The starting design is an 89-residue helical minibinder directed at a response regulator from Sphingobacterium.

Target sequence: MKRKKIFICDDDRGITDMLQMIFQLSDVDVVVENNSVLAYDAIVRLMPDVVIVDLWMPVVSGDLLIKNIKGNPLLRDVYVICISASRDGKAVATEAGADRFIAKPFDLDDVLHAIDEGPGIKII

Starting binder sequence: MSKREKILEVMRELLEEVREKKENSKKMKLAKIQILYDVRFFLNVDDDVPEDIKKQIYNKIKMQMKAVRDNDDERYEELFEKLIKVIEQ

The binder's second helix forms most of the interface. Its Lys26 and Lys29 lie against target Leu25, Leu30 meets target Ile22, and Ile33 sits among target Met18, Met21, Ile22 and Leu108. Further along, Gln34 and Tyr37 hydrogen-bond to the target's backbone, Phe41 rests on target Lys104 and Pro105, and Arg40 forms a salt bridge with target Asp12. From the third helix, Met65, Val68 and Arg69 gather around target Met21.

Every structure here, and every gain, loss or lack of change, is a computational estimate rather than a measurement. Each candidate carries mutations in the binder and is compared with the reference, the best design so far, which is initially the starting design.

## Candidate 1

With p.Lys55Arg, p.Met65Leu and p.Val86Ile, predicted binding is essentially unchanged. Leu65 touches target Met18 and Met21 as methionine does, so either hydrophobic side chain seems to serve. Positions 55 and 86 make no lasting contact with the target. The reference stays.

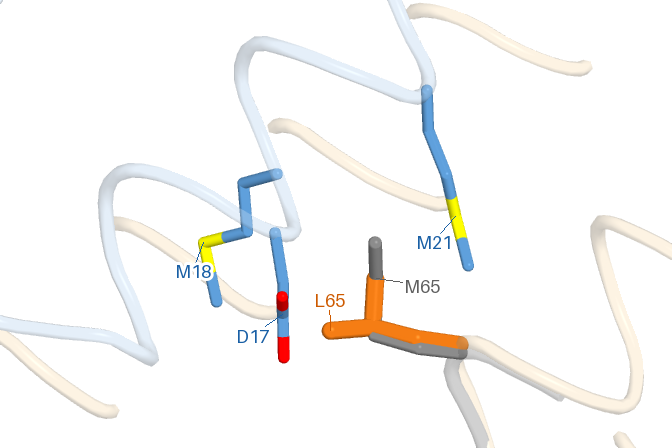
Close-up of p.Met65Leu with target Asp17, Met18 and Met21, showing the old side chain in gray, the new in orange and target residues in blue. Each close-up shows one of several predicted models, with close polar atoms joined by dashes; the discussion ignores those that don't recur across predictions.

## Candidate 2

Combining p.Lys3Glu, p.Phe41Tyr and p.Arg69His leaves predicted binding about level. Tyr41 keeps an aromatic ring against target Lys104 and Pro105, His69 still meets target Met21, and position 3 is outside the interface. None is carried forward.

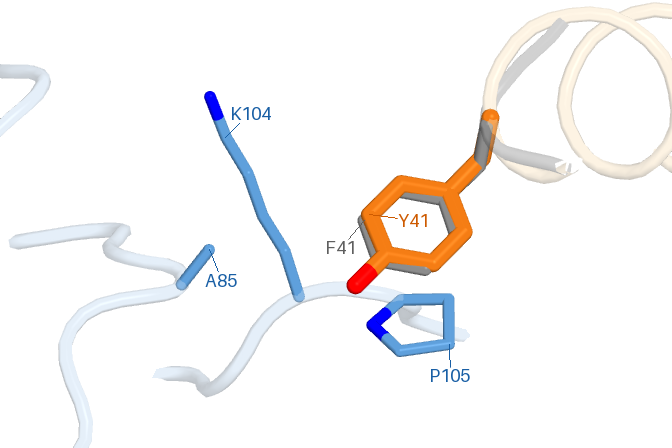
p.Phe41Tyr beside target Ala85, Lys104 and Pro105.

## Candidate 3

Here p.Met65Leu is paired with p.Lys82Glu, and predicted binding is virtually unchanged. Leu65 again preserves the contacts with target Met18 and Met21, while the charge reversal in the fourth helix lies off the interface. The reference stands.

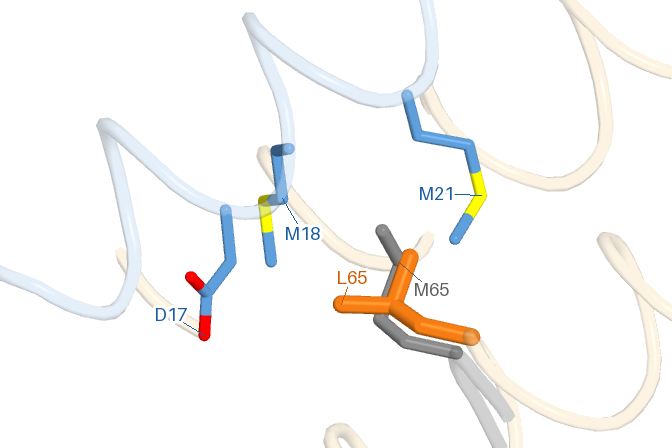
p.Met65Leu near target Asp17, Met18 and Met21.

## Candidate 4

After p.Ile33Met and p.Arg40Lys, predicted binding is reduced, and both are dropped. Lys40 retains the salt bridge to target Asp12, but Met33 loses target Met18 and Leu108. Binder Val68 and Arg69 also leave target Met21. Unbranched methionine may fit this hydrophobic hollow less well, although the lysine could contribute.

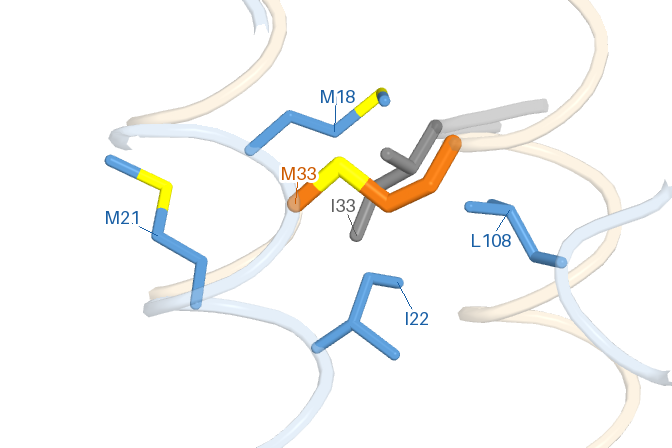
p.Ile33Met among target Met18, Met21, Ile22 and Leu108.

## Candidate 5

The mutations p.Ile33Gln, p.Arg40Glu and p.Asn44Pro sharply reduce predicted binding and are discarded. No reliable bound arrangement emerges, so explanation rests on chemistry. Glutamine brings a polar amide to a hydrophobic site, glutamate would repel target Asp12, and proline could disturb the second helix.

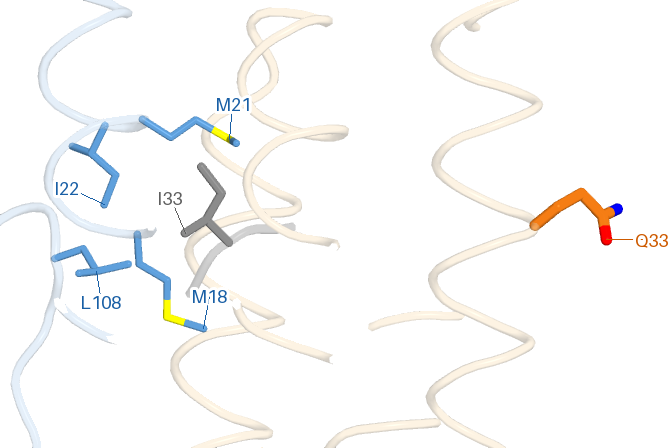
p.Ile33Gln overlaid on the reference pose, with target Met18, Met21, Ile22 and Leu108.

## Candidate 6

With p.Leu30Lys, p.Asn44Arg and p.Arg69Glu, predicted binding is greatly reduced. Lys30 still touches target Ile22 and gains a salt bridge to target Asp109, Arg44 grazes target Asp12, and Glu69 stays against target Met21. These contacts do not explain the loss, though placing a charge beside Ile22 may be costly. The reference is retained.

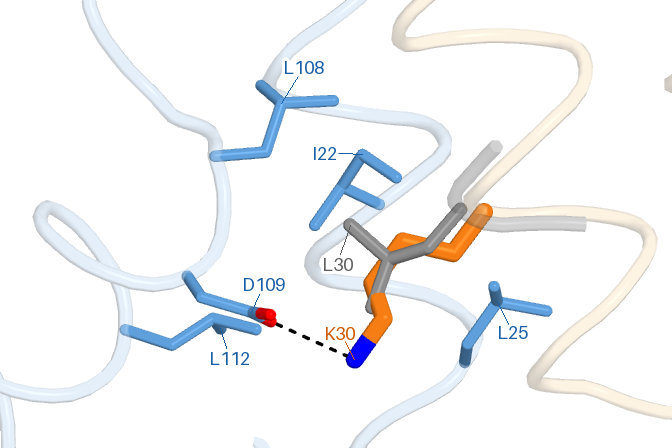
p.Leu30Lys with target Ile22, Leu25, Leu108, Asp109 and Leu112.

## Candidate 7

Introducing p.Gln34Met and p.Ile61Leu reduces predicted binding substantially, so neither is kept. The Gln34 amide hydrogen-bonds to the backbone of target Phe106 and Leu108. Methionine cannot replace those bonds and keeps only a nonpolar contact with Leu108. This is the likelier cause, since position 61 gives up just a glancing contact with target Met18.

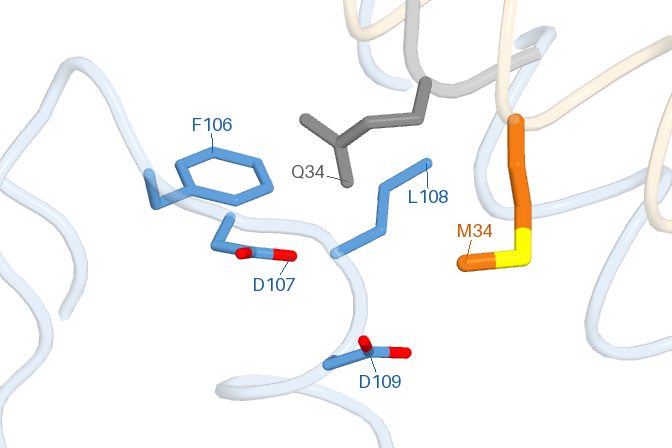
p.Gln34Met beside target Phe106, Asp107, Leu108 and Asp109.

## Candidate 8

For p.Lys29Arg, p.Leu36Ile and p.Arg40Leu, predicted binding is strongly reduced, and the binder cannot be placed with confidence. The first two mutations are chemically conservative, whereas leucine at 40 cannot pair with target Asp12. That makes it the main suspect, though it is not isolated. All are set aside.

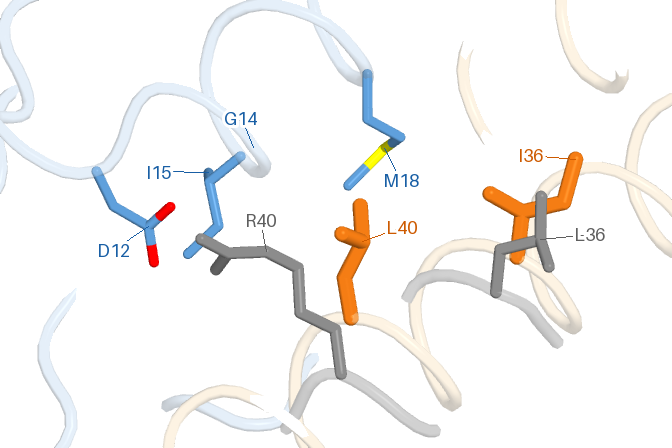
p.Arg40Leu and p.Leu36Ile with target Asp12, Gly14, Ile15 and Met18.

## Candidate 9

Together, p.Tyr37Ser and p.Arg69Lys leave predicted binding much reduced. Tyr37 spans target Ile15, Met18, Pro105 and Phe106 and hydrogen-bonds to the Phe106 backbone; the small serine reaches only Met18. Binder Ile33 also loses target Met18, and Lys69 merely brushes target Met21 and Gln24. Removing the ring probably leaves a gap in the interface. The reference stays.

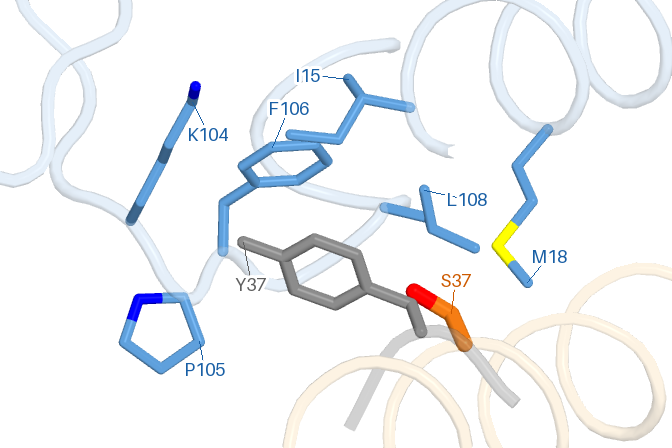
p.Tyr37Ser with target Ile15, Met18, Pro105 and Phe106.

## Candidate 10

With p.Arg40Gln, p.Val68Ala and p.Arg69Tyr, predicted binding is reduced. Neutral Gln40 loses the salt bridge to target Asp12, and Ala68 no longer reaches target Met21. Tyr69 spreads across target Met21, Gln24 and Leu25, and binder Lys62 pairs with target Asp17, but these gains apparently fail to compensate. Nothing is adopted.

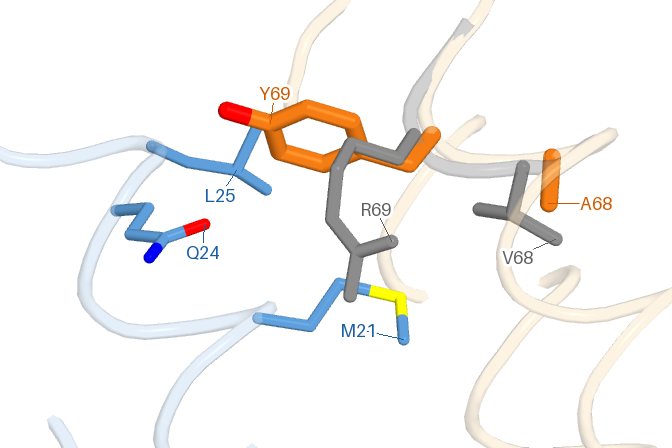
p.Arg69Tyr and p.Val68Ala with target Met21, Gln24 and Leu25, the old binder overlaid on the new pose.

## Candidate 11

The pair p.Lys29Tyr and p.Leu30Asn reduces predicted binding severely and is discarded. With no dependable model of the complex, the cause is uncertain. Polar asparagine may be a poor partner for target Ile22, or the tyrosine ring may crowd target Leu25.

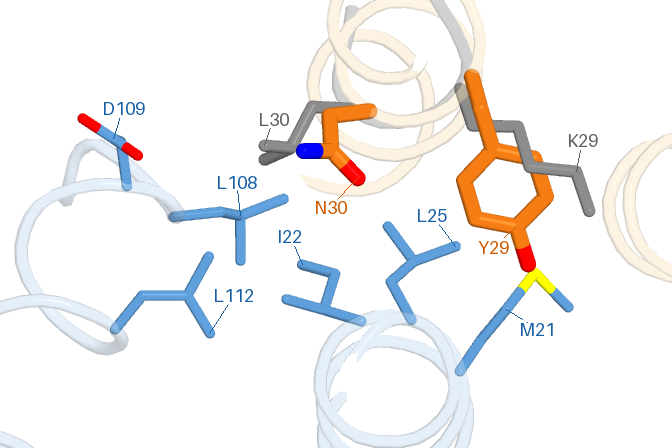
p.Leu30Asn and p.Lys29Tyr overlaid on the reference pose, with target Met21, Ile22, Leu25 and Leu108.

## Candidate 12

Following p.Lys26Glu and p.Arg69Pro, predicted binding is greatly reduced. Glu26 only skims target Leu25, and binder positions 65, 68 and 69 all lose target Met21, which binder Leu15 and Arg19 now meet instead. Proline lacks the backbone NH used in helical hydrogen bonding, so it may distort the third helix and shift the interface. The reference holds.

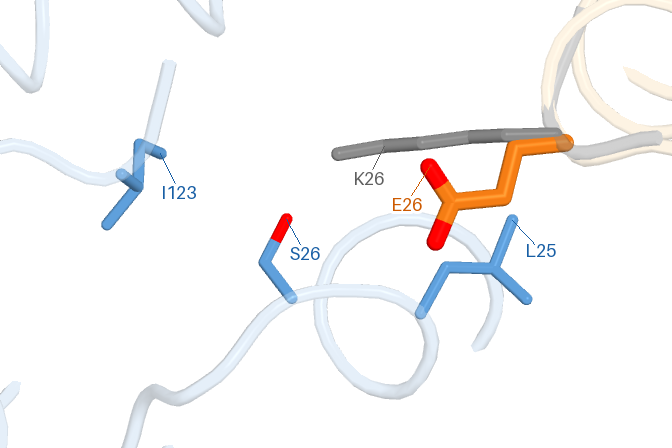
p.Lys26Glu near target Leu25, Ser26 and Ile123.

## Candidate 13

With p.Leu30Ile, p.Ile57Gly and p.Val68Ile, predicted binding is greatly improved. Ile30 meets target Ile22 and Ile68 meets target Met21, just as their predecessors do, and position 57 has no lasting target contact. The unchanged partners leave the gain unexplained. The isoleucines may fit these hydrophobic surfaces more closely, but no single mutation can be credited. This candidate becomes the reference.

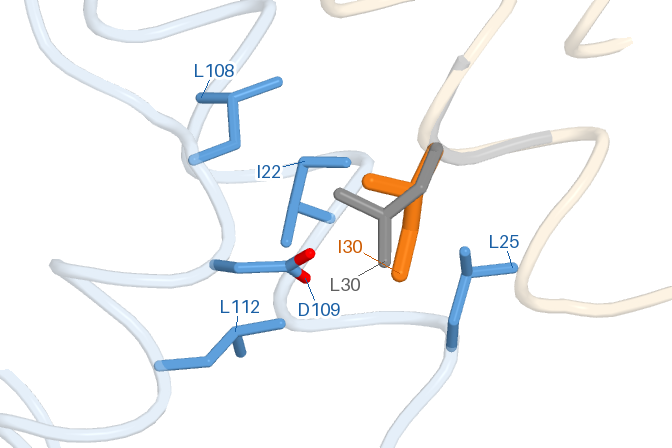
p.Leu30Ile with target Ile22, Leu25, Leu108, Asp109 and Leu112.

## Candidate 14

Adding p.Phe41Tyr and p.Gln64Met improves predicted binding, and both enter the reference. Tyr41 keeps target Pro105 but loses Lys104, while Met64 has no stable target contact, so the contacts offer no explanation. Because p.Phe41Tyr also appears in the neutral candidate 2, the gain may depend on Met64 or on the altered background.

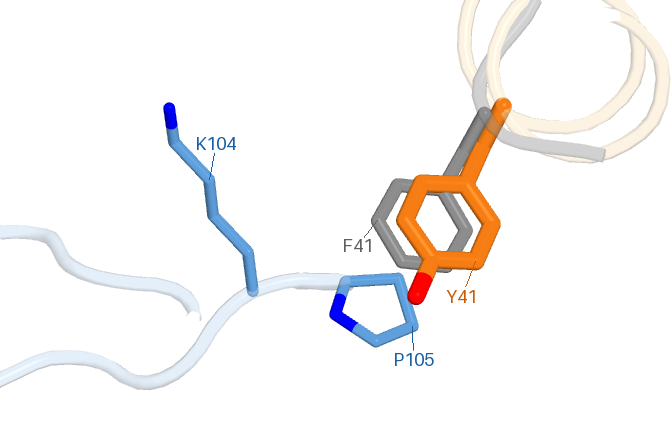
p.Phe41Tyr beside target Lys104 and Pro105.

## Candidate 15

Under p.Arg40Lys, p.Asn44Asp and p.Met65Leu, predicted binding is practically unchanged. Lys40 preserves the salt bridge to target Asp12 and also touches target Met18, while Asp44 brings a like charge near Asp12. Leu65 retains target Met18 and Met21 but not Asp17, which Met65 reaches in this reference. Small effects may cancel, and the reference stays.

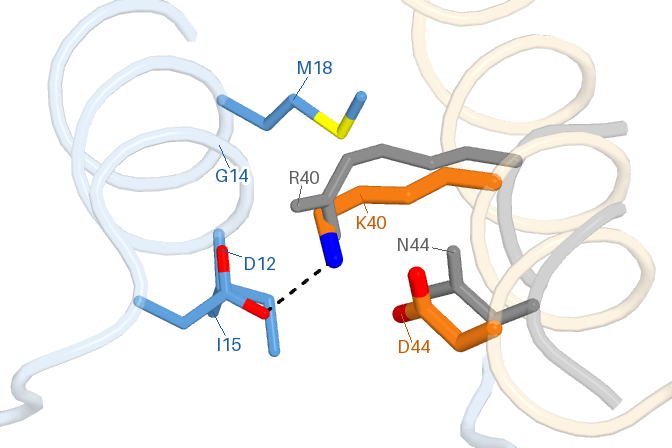
p.Arg40Lys and p.Asn44Asp with target Asp12, Gly14, Ile15 and Met18.

## Candidate 16

The set p.Lys26Gln, p.Ile30His and p.Leu36His reduces predicted binding markedly and is not kept. Gln26 loses the hydrogen bond that the reference's Lys26 makes to target Ser26, and scarcely reaches target Leu25. His30 adds target Leu108 and a hydrogen bond to target Asp109, while His36 settles against target Met18. Polar rings on these hydrophobic surfaces may cost more than their new contacts return.

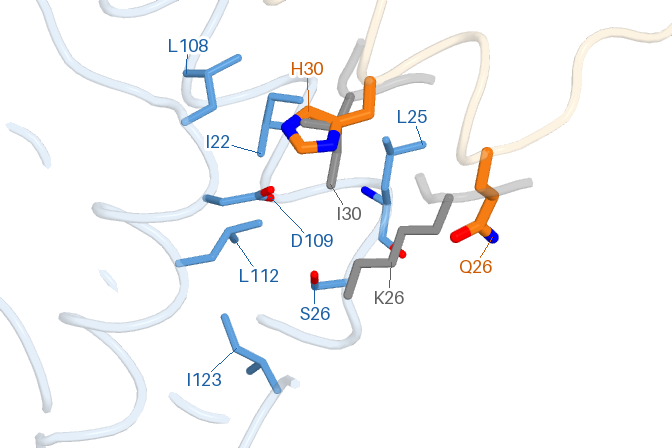
p.Ile30His and p.Lys26Gln with target Ile22, Leu25, Ser26, Leu108 and Asp109.

## Candidate 17

When p.Lys26Gln accompanies p.Arg40Ala, predicted binding is sharply reduced. Gln26 touches target Leu25 but again lacks the bond to target Ser26, and Ala40 loses both target Asp12 and Gly14. Polar links vanish at both ends of the contact helix, and either loss could matter. Neither mutation is retained.

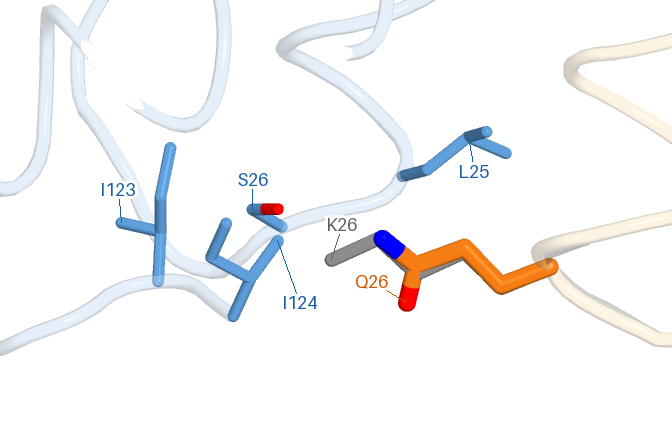
p.Lys26Gln near target Leu25, Ser26, Ile123 and Ile124.

## Candidate 18

With p.Arg40Lys and p.Phe80Leu, predicted binding is reduced, so the reference stands. Lys40 keeps the salt bridge to target Asp12 and trades target Gly14 for Ile15. Position 80 lies off the interface. Since candidate 15 tolerates Lys40, the smaller Leu80 may be loosening the binder's own fold, although the contacts do not establish this.

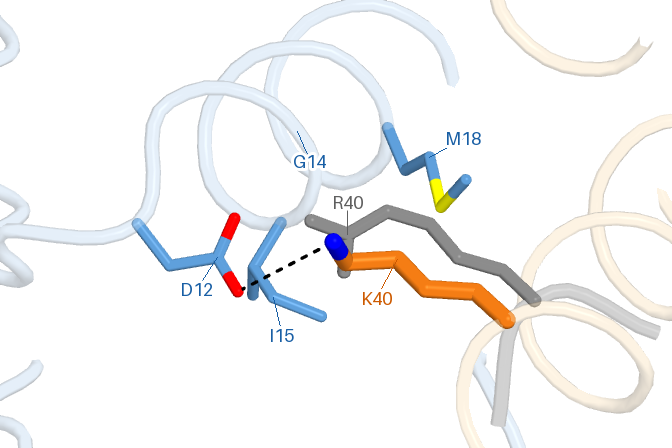
p.Arg40Lys with target Asp12, Gly14, Ile15 and Met18.

## Candidate 19

Combining p.Lys29Glu, p.Ile33Leu and p.Leu36Tyr reduces predicted binding, and none is adopted. Glu29 still lies against target Leu25, and Tyr36 makes fuller contact with target Met18. Leu33, however, loses target Leu108, as Met33 does in candidate 4, suggesting that isoleucine's shape matters as well as its hydrophobicity.

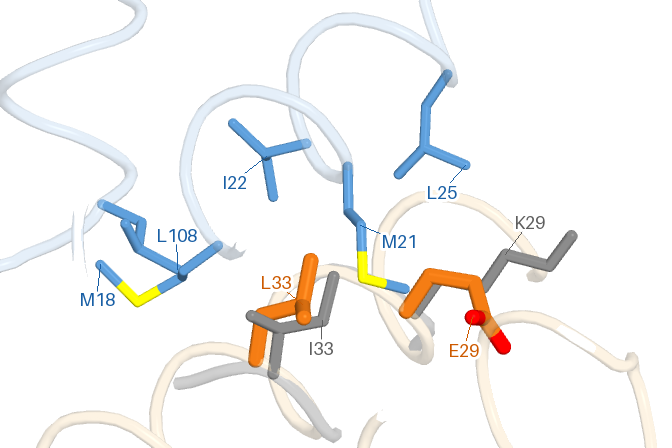
p.Ile33Leu and p.Lys29Glu with target Met18, Met21, Ile22, Leu25 and Leu108.

## What the target wants from a binder

The best design is candidate 14, carrying p.Leu30Ile, p.Phe41Tyr, p.Ile57Gly, p.Gln64Met and p.Val68Ile. Its predicted binding is greatly improved over the start, and its interface is modelled with confidence.

Final binder sequence: MSKREKILEVMRELLEEVREKKENSKKMKIAKIQILYDVRYFLNVDDDVPEDIKKQGYNKIKMMMKAIRDNDDERYEELFEKLIKVIEQ

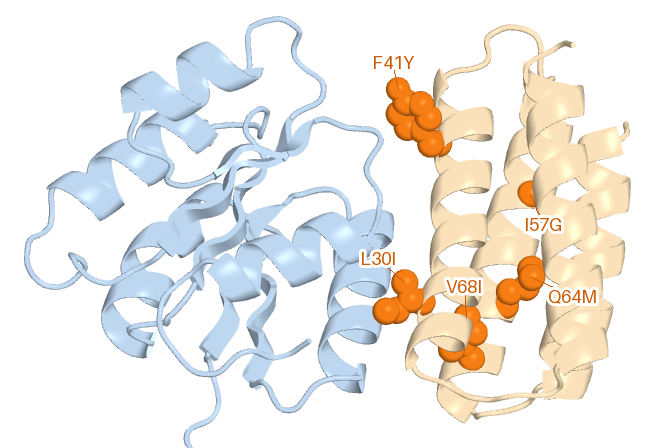
The whole final complex, with the target in pale blue, the binder in pale orange and side chains differing from the start as orange spheres.

The predictions favor aliphatic side chains against the target's hydrophobic patch of Met18, Met21, Ile22 and Leu108: isoleucine at binder positions 30, 33 and 68, and methionine or leucine at 65. Along the target loop from Pro105 to Leu108, they favor Gln34 and Tyr37 for their hydrogen bonds to its backbone, with an aromatic ring at 41. At the edges, they favor a positive charge at 40 facing target Asp12, preferably arginine, and lysines at 26 and 29 against target Leu25. Position 69, beside target Met21, accepts histidine as well as arginine.

Because mutations come in groups, these preferences remain inferences. The predictions argue against polar or charged residues at 30, even those that gain a bond to target Asp109, and against replacing Ile33, Gln34 or Tyr37. They also disfavor losing the positive charge at 26 or 40 and placing proline in the helices that face the target.